# Antibody Fv variants against a sporulation protein

Target, a sporulation protein: MTESIAELLAGLQVQRVRAGTGLRLELSGSVTVLVDSDFRLLAAGGVEHFYPQLGTGVSGGLAVLTGSRLTGAAVSPAGGLELAFDSGRRLVVPPDTAEHPWQIIGPDGPLFTAEPGGYLTG

Starting Fv, with VH and VL each numbered sequentially: VH: QVQLVQSGAEVKKPGASVKVSCKASGYTYTSPVAHWVRQAPGQGLEWMGYIIVVNGEPKYNEKFRGKATMTSDTSASTAYMELSSLRSDDTAVYYCAREGMFSVSYGYWGQGTTVTVSS VL: DIVMTQSPSTLSASVGDRVTITCKASQDVGENLAWYQQKPGKAPKLLISDASTLQSGVPSRFSGSGSGTEFTLTISSLQPDDFATYFCQQQNDDTDTFGQGTKLEIK

Structure prediction before any mutation:
Amino acid sequence: MTESIAELLAGLQVQRVRAGTGLRLELSGSVTVLVDSDFRLLAAGGVEHFYPQLGTGVSGGLAVLTGSRLTGAAVSPAGGLELAFDSGRRLVVPPDTAEHPWQIIGPDGPLFTAEPGGYLTG
Amino acid sequence: QVQLVQSGAEVKKPGASVKVSCKASGYTYTSPVAHWVRQAPGQGLEWMGYIIVVNGEPKYNEKFRGKATMTSDTSASTAYMELSSLRSDDTAVYYCAREGMFSVSYGYWGQGTTVTVSS
Amino acid sequence: DIVMTQSPSTLSASVGDRVTITCKASQDVGENLAWYQQKPGKAPKLLISDASTLQSGVPSRFSGSGSGTEFTLTISSLQPDDFATYFCQQQNDDTDTFGQGTKLEIK
Repeated sequence: MTESIAELLAGLQVQRVRAGTGLRLELSGSVTVLVDSDFRLLAAGGVEHFYPQLGTGVSGGLAVLTGSRLTGAAVSPAGGLELAFDSGRRLVVPPDTAEHPWQIIGPDGPLFTAEPGGYLTG
Repeated sequence: QVQLVQSGAEVKKPGASVKVSCKASGYTYTSPVAHWVRQAPGQGLEWMGYIIVVNGEPKYNEKFRGKATMTSDTSASTAYMELSSLRSDDTAVYYCAREGMFSVSYGYWGQGTTVTVSS
Repeated sequence: DIVMTQSPSTLSASVGDRVTITCKASQDVGENLAWYQQKPGKAPKLLISDASTLQSGVPSRFSGSGSGTEFTLTISSLQPDDFATYFCQQQNDDTDTFGQGTKLEIK
């Protein structure tokens, strides 16, 4: 991987948030973040937990992400994803050993895929 | 790793002001929220407020409204806190802290800045 | 405002002892509770996040438990390096309140 996820995502704006059995963040530049496992939304005022297998609707914290710009991103050594927004909120996807917890899709197809066990493919 | 480096110790007279800086350094991601925590001599930890470094939005503990002013310089990855109209009971160590990855807990702490207010 | 109350304020113990420190919140904070260790002249160090999540590099003799209004920090077998002051902190709202601290002293 010659381009970092942080470089790819920095400054992109959330254009639409969709939720259901997973989370879909549609960003500017035809970039999409897909989350198919449990995730959290962190803010100074608390932590919201989301469980896609129980059905995820667009709630207050998720709805507020629309229009936000990404200011940073990081992948942990174990393959978890953290996205930071200009509001100070963060979206956190812990690593998962059983399924693909998250993906980043570009205009020409998948750019990064988190594999079970923490590997990234692209 | 993220390191938080604070400005050096200050000795001030009553009525003066002081500005403490906290610079995050390293090549890795740091969380957007910087917290300020006070510890008076022999006392516990007291949360003063936070600033969202990327946009400069502060939130103050009501106790410190009007005493503390928090600002940031995003290009320098630096948070600032200015204390005005200093009194002797403002003598304390002032810490900055940043939230750790995947957590709202304070995973990274500056070394502390001792502010001494004496006549 | 959420008030965090620790007990005891001071605890005397010997190396090898099992030690527990309690933190009570005036309101339900869920699992939004952290534990810190502080040694004289040093910044606090995060031990436990989210009531029970042990931080990287923290010895496994430390553990946290609880939810809602009552939380405990346990050291299963006290070591010389563990004599310090311990603070809990709630993070349930946007005012991050600390407990008053528990000083753990050598007996």

All structures and outcomes here are computed predictions, and none was measured in a laboratory.

## The heavy-chain loops and the target's strands

Does VH proline 32 to glutamine make this Fv a better binder?

Prediction: No, it is about the same, and the starting design remains the current lead. In CDR-H1, Pro32 rests against target Gly88 and Arg90, whereas glutamine only grazes target Thr71. VH Met101 also loses some packing, while VL Asp50 gains a salt bridge to target Arg40, which may offset the losses.

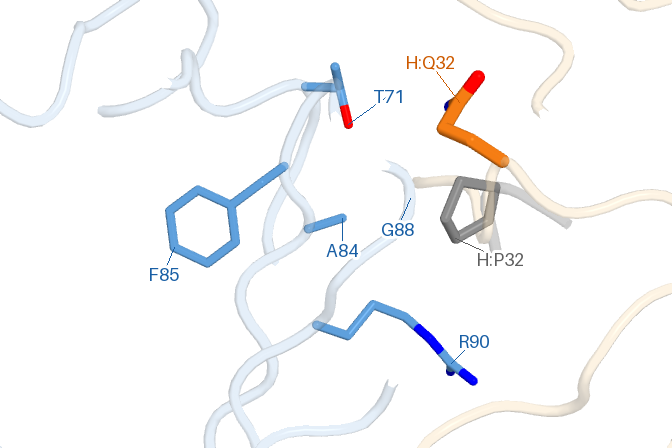
VH proline 32 to glutamine near target Thr71, Gly88 and Arg90, with the old side chain gray, the new one orange and target residues blue. Throughout, dashed lines are the polar contacts of just the one model drawn; the description keeps to bonds found in a majority of the models.

Are VH serine 31 to tyrosine and VH serine 103 to aspartate, together, positive, negative or null for affinity?

Prediction: Negative, most likely, so neither is kept. Ser31 in CDR-H1 lightly touches target Arg90, and Ser103 in CDR-H3 makes a backbone hydrogen bond to the same residue. The candidate cannot be placed reliably on the target. A bulky ring might crowd the arginine, but the pair does not isolate that effect.

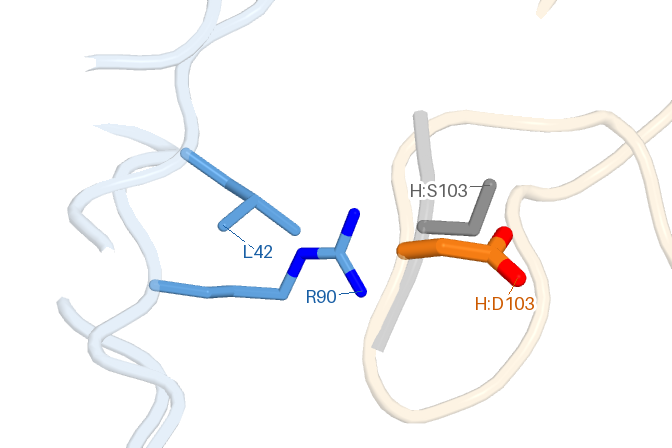
VH serine 103 to aspartate, with target Leu42 and Arg90.

Does pairing VH methionine 101 to histidine with VH serine 103 to aspartate favour binding or disfavour it?

Prediction: Neither, it seems, and the current lead stands. In CDR-H3, Met101 lies across target Ala74, Val75, Ser76 and Glu82. Histidine trades that packing for a hydrogen bond to Glu82, while Asp103 keeps the backbone bond to target Arg90. Aspartate's tolerance here casts suspicion on the previous candidate's tyrosine, without proving it responsible.

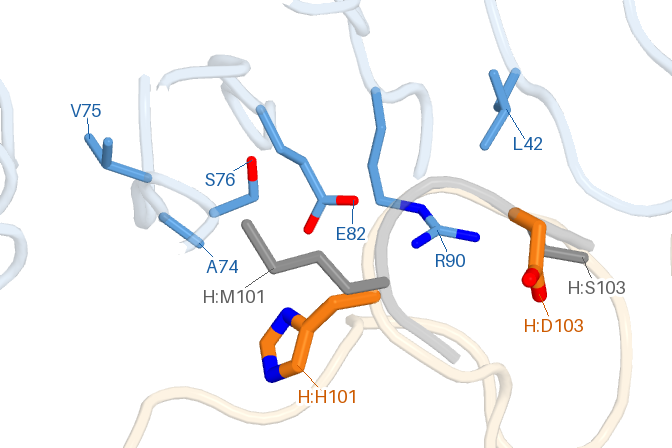
VH methionine 101 to histidine and serine 103 to aspartate, with target Ala74, Ser76, Glu82 and Arg90.

What is expected of VH tyrosine 29 to serine plus VL aspartate 94 to asparagine, relative to the current lead?

Prediction: Binding is likely much impaired, and both are dropped. The Tyr29 ring in CDR-H1 covers target Gly72, Ala74, Glu82 and Ala84 and hydrogen-bonds to Glu82. Asp94 in CDR-L3 touches target Ala44. No dependable arrangement emerges for the candidate. Losing the broad aromatic contact is a plausible cause, though either substitution could contribute.

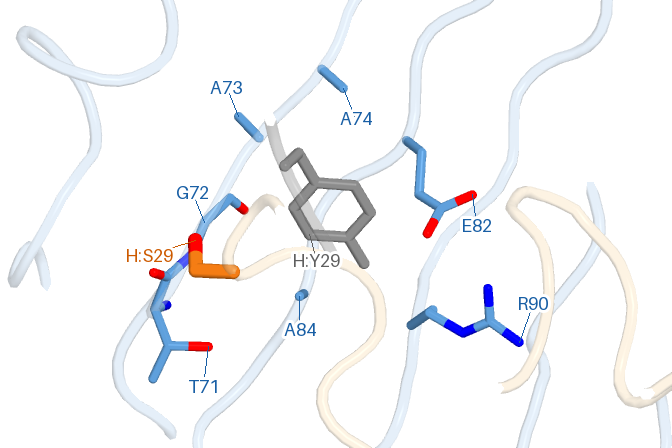
VH tyrosine 29 to serine, laid onto the earlier design's pose beside target Gly72, Ala74, Glu82 and Ala84.

Is the candidate with VH phenylalanine 102 to tyrosine and VH serine 103 to glutamate affinity-enhancing, affinity-reducing or neutral?

Prediction: Strongly affinity-reducing, so it is set aside. Phe102 in CDR-H3 nestles among target Ser76, Gly80, Leu81, Glu82 and Val92, while Ser103 bonds through its backbone to target Arg90. The new contacts are too uncertain to describe, but an added hydroxyl and a longer, charged neighbour could each disturb this fit.

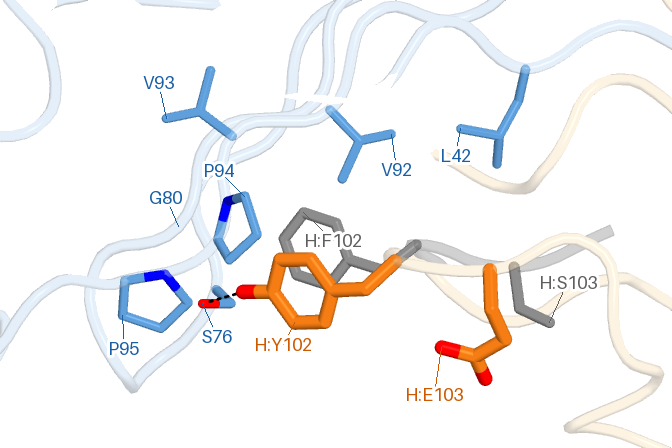
VH phenylalanine 102 to tyrosine and serine 103 to glutamate, with target Leu42, Ser76, Gly80 and Val92.

## Around the target's Ala44 loop

Does VL aspartate 96 to arginine leave binding unchanged?

Prediction: No, binding goes up, and this candidate becomes the current lead. Asp96 in CDR-L3 has no stable contact with the target, whereas the longer arginine just reaches target Ala43 and Ala44. Extra reach or the reversed charge may help, although such light contact does not fully explain the gain.

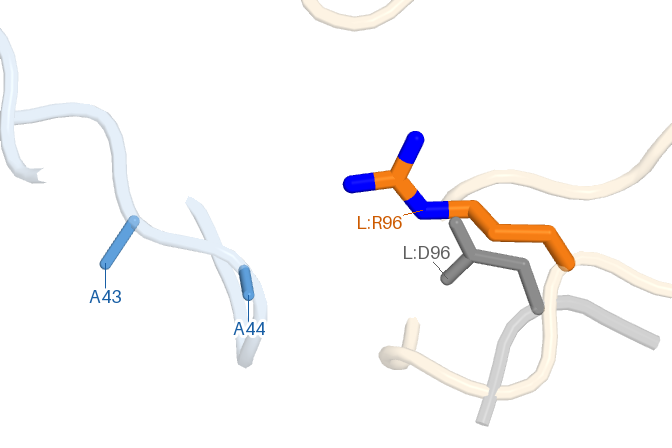
VL aspartate 96 to arginine, with target Ala43 and Ala44.

Does VH tyrosine 50 to tryptophan make a better binder?

Prediction: No, it is essentially no different, so tyrosine stays. Both rings at this CDR-H2 position lean on target Ala44. The larger indole finds no additional partner, suggesting that tyrosine already covers this small side chain adequately.

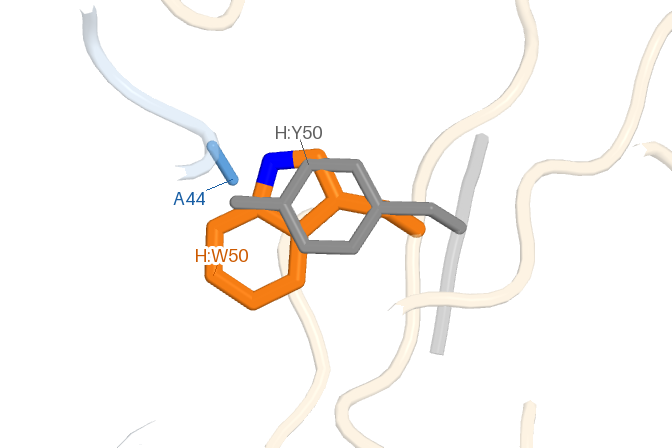
VH tyrosine 50 to tryptophan, with target Ala44.

## The target's Arg90, Glu82 and surrounding surface

Is VH glutamate 99 to tryptophan positive, negative or null for affinity?

Prediction: Strongly negative, most likely, and glutamate is retained. Glu99 in CDR-H3 forms a salt bridge with target Arg90. Tryptophan removes the complementary charge and adds bulk, either of which may explain why the model finds no convincing placement.

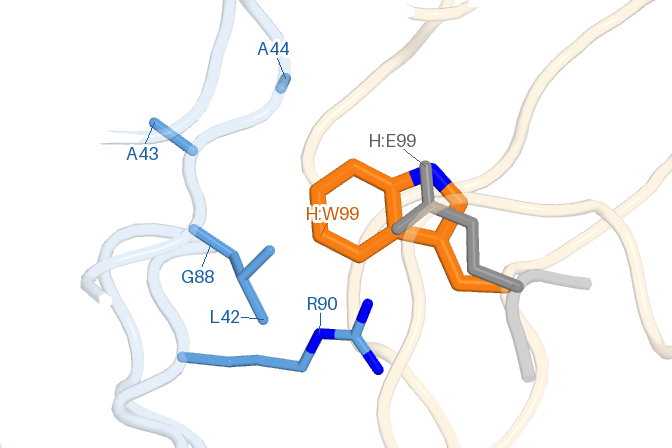
VH glutamate 99 to tryptophan, with target Leu42, Ala44, Gly88 and Arg90.

Does VH phenylalanine 102 to tyrosine, on its own, favour binding or disfavour it?

Prediction: It strongly disfavours binding and is not kept. Tyrosine still meets target Ser76, Gly80 and Val92, and even adds a hydrogen bond to Ser76 and a backbone bond to target Arg40. However, packing against target Leu81 and Glu82 is lost. The site seems to suit a plain hydrophobic ring, with new hydrogen bonds failing to repay the cost of accommodating a hydroxyl.

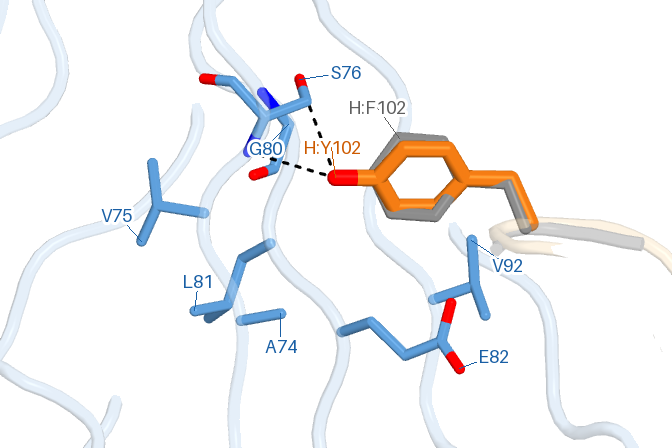
VH phenylalanine 102 to tyrosine, with target Ser76, Gly80, Leu81, Glu82 and Val92.

How is VH serine 31 to methionine expected to compare with the current lead?

Prediction: Binding is likely impaired, so serine stays. In the current lead, Ser31 sits against target Arg90, whereas methionine finds no lasting contact. VH Tyr29, Ile52 and Met101 also lose packing on target Glu82, Gly88 and Val75, respectively. A large side chain here may unsettle the wider interface, consistent with the earlier Tyr31 candidate.

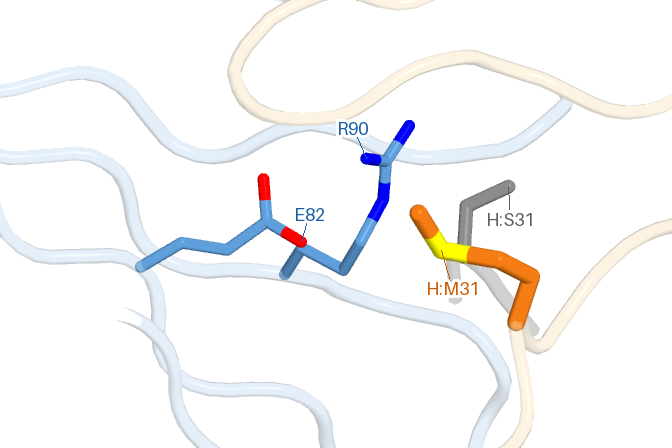
VH serine 31 to methionine, with target Glu82 and Arg90.

Is VH tyrosine 50 to glycine affinity-enhancing, affinity-reducing or neutral?

Prediction: Sharply affinity-reducing, and the current lead stands. Glycine removes the ring that covers target Ala44, and the modelled complex becomes unreliable. Since tryptophan is tolerated, this position probably needs bulk, either to meet the target or to support the neighbouring antibody loops.

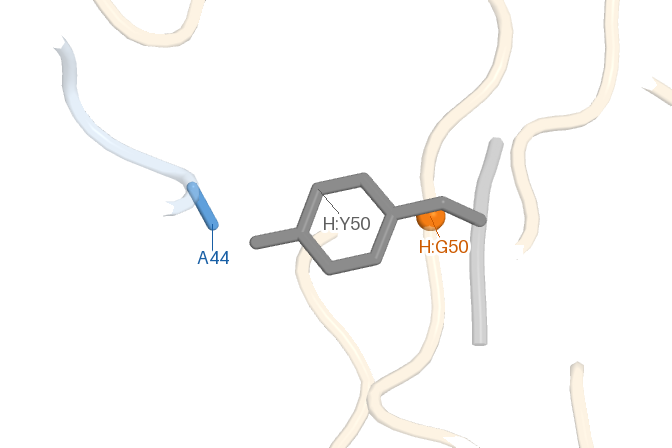
VH tyrosine 50 to glycine, with target Ala44.

Does VH tyrosine 29 to glycine leave binding unchanged?

Prediction: No, binding goes down, so tyrosine remains. Its ring spans target Gly72, Ala73, Ala74, Glu82 and Ala84, with a hydrogen bond to Glu82, while glycine merely brushes Gly72. These mostly small strand residues appear to offer a flat surface suited to an aromatic ring.

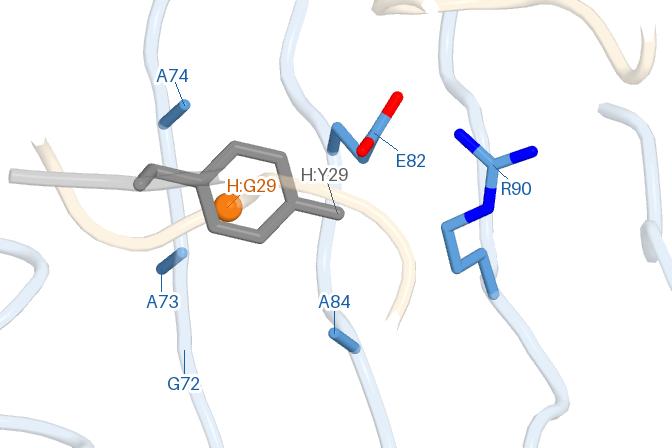
VH tyrosine 29 to glycine, with target Gly72, Ala73, Ala74, Glu82 and Ala84.

## Along and beside CDR-H3

Does VH glycine 100 to alanine make a better binder?

Prediction: Yes, it does, and alanine joins VL Arg96 in the current lead. Both glycine and alanine make the same backbone hydrogen bond to target Arg90, so the contacts do not explain the gain. Alanine allows fewer backbone conformations and may help hold the loop in its binding shape.

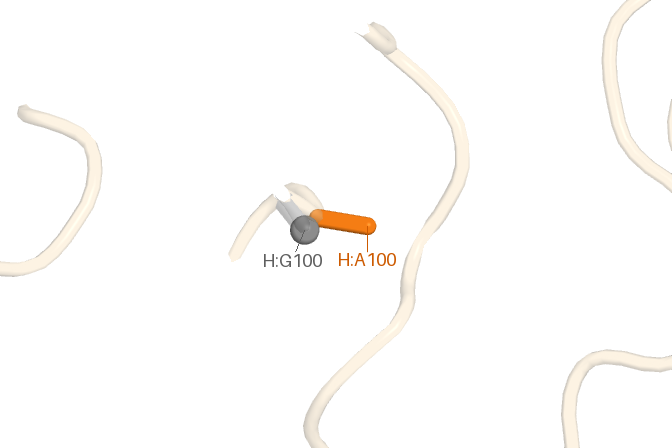
VH glycine 100 to alanine, with no target residue close enough to be drawn.

Is VH methionine 101 to leucine positive, negative or null for affinity?

Prediction: Null, most likely, and methionine stays. The shorter, branched leucine keeps contact with target Ser76 and Glu82 but gives up Ala74 and Val75. Together with the histidine candidate, this suggests a fairly permissive position.

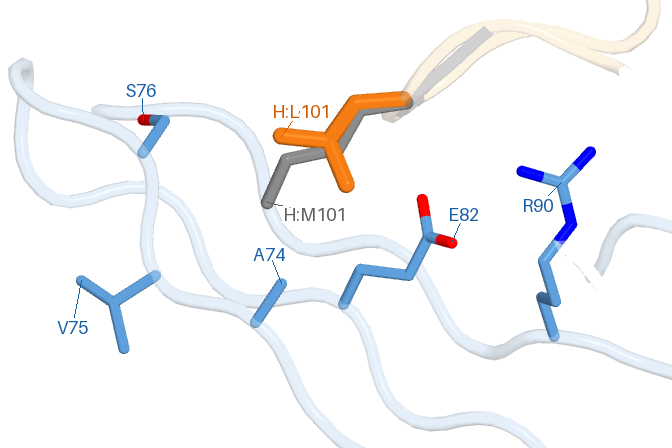
VH methionine 101 to leucine, with target Ala74, Val75, Ser76 and Glu82.

With VH Ala100 now beside it, does VH glutamate 99 to tryptophan favour binding or disfavour it?

Prediction: It again disfavours binding heavily and is discarded. Target Arg90 loses its salt-bridge partner, and no trustworthy binding geometry emerges. Whatever alanine contributes, it apparently cannot compensate for a large neutral ring replacing the acid.

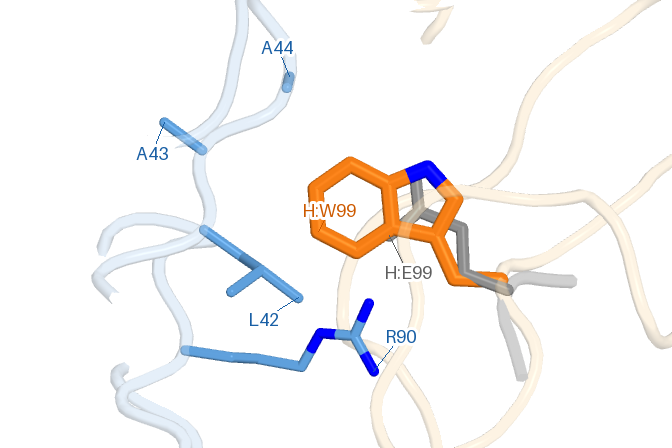
VH glutamate 99 to tryptophan, with target Leu42, Ala43, Ala44 and Arg90.

What is expected of VH valine 33 to threonine plus VH valine 104 to leucine, relative to the current lead?

Prediction: Binding is likely improved, and both are carried forward. In CDR-H1, Thr33 only skims target Gly88, as valine does. In CDR-H3, Leu104 keeps valine's contacts with target Leu42 and Val47 and also reaches Gly46, while VL Asp94 regains contact with target Ala44. Fuller hydrophobic packing is a plausible explanation, but neither substitution is tested alone.

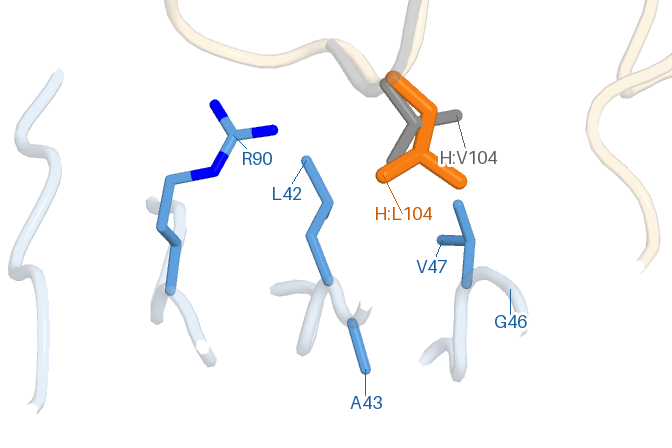
VH valine 104 to leucine, with target Leu42, Gly46 and Val47.

## The whole interface

The best design overall combines VL aspartate 96 to arginine with VH glycine 100 to alanine, valine 33 to threonine and valine 104 to leucine. It is predicted to bind far better than the start. Its interface is confidently modelled, with VL Arg96 now hydrogen-bonding to the backbone of target Ala44.

Final sequence: VH: QVQLVQSGAEVKKPGASVKVSCKASGYTYTSPTAHWVRQAPGQGLEWMGYIIVVNGEPKYNEKFRGKATMTSDTSASTAYMELSSLRSDDTAVYYCAREAMFSLSYGYWGQGTTVTVSS VL: DIVMTQSPSTLSASVGDRVTITCKASQDVGENLAWYQQKPGKAPKLLISDASTLQSGVPSRFSGSGSGTEFTLTISSLQPDDFATYFCQQQNDDTRTFGQGTKLEIK

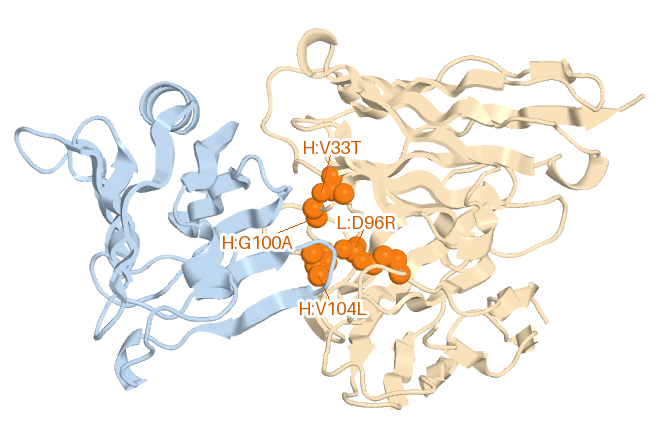
The final complex, with the target pale blue, the binder pale orange and side chains that differ from the start as orange spheres.

The predictions favour aromatic packing around a charged anchor. VH Glu99 supplies the acid for target Arg90, supported by backbone bonds from VH Ala100 and Ser103. VH Tyr29 and Phe102 cover the strands around target Glu82, and either tyrosine or tryptophan at VH 50 covers target Ala44. VH Ile52, Val54 and Asn55 meet the target's Asp86 loop, but their preferences are untested.

Around this core, the predictions favour a small serine at VH 31, alanine over glycine at VH 100, arginine over aspartate at VL 96, and VH Leu104 together with Thr33. VH 32 and 101 appear more forgiving. They argue against bulk at VH 31, removing the rings at VH 29 or 50, replacing VH Glu99 with tryptophan, and adding a hydroxyl to VH Phe102.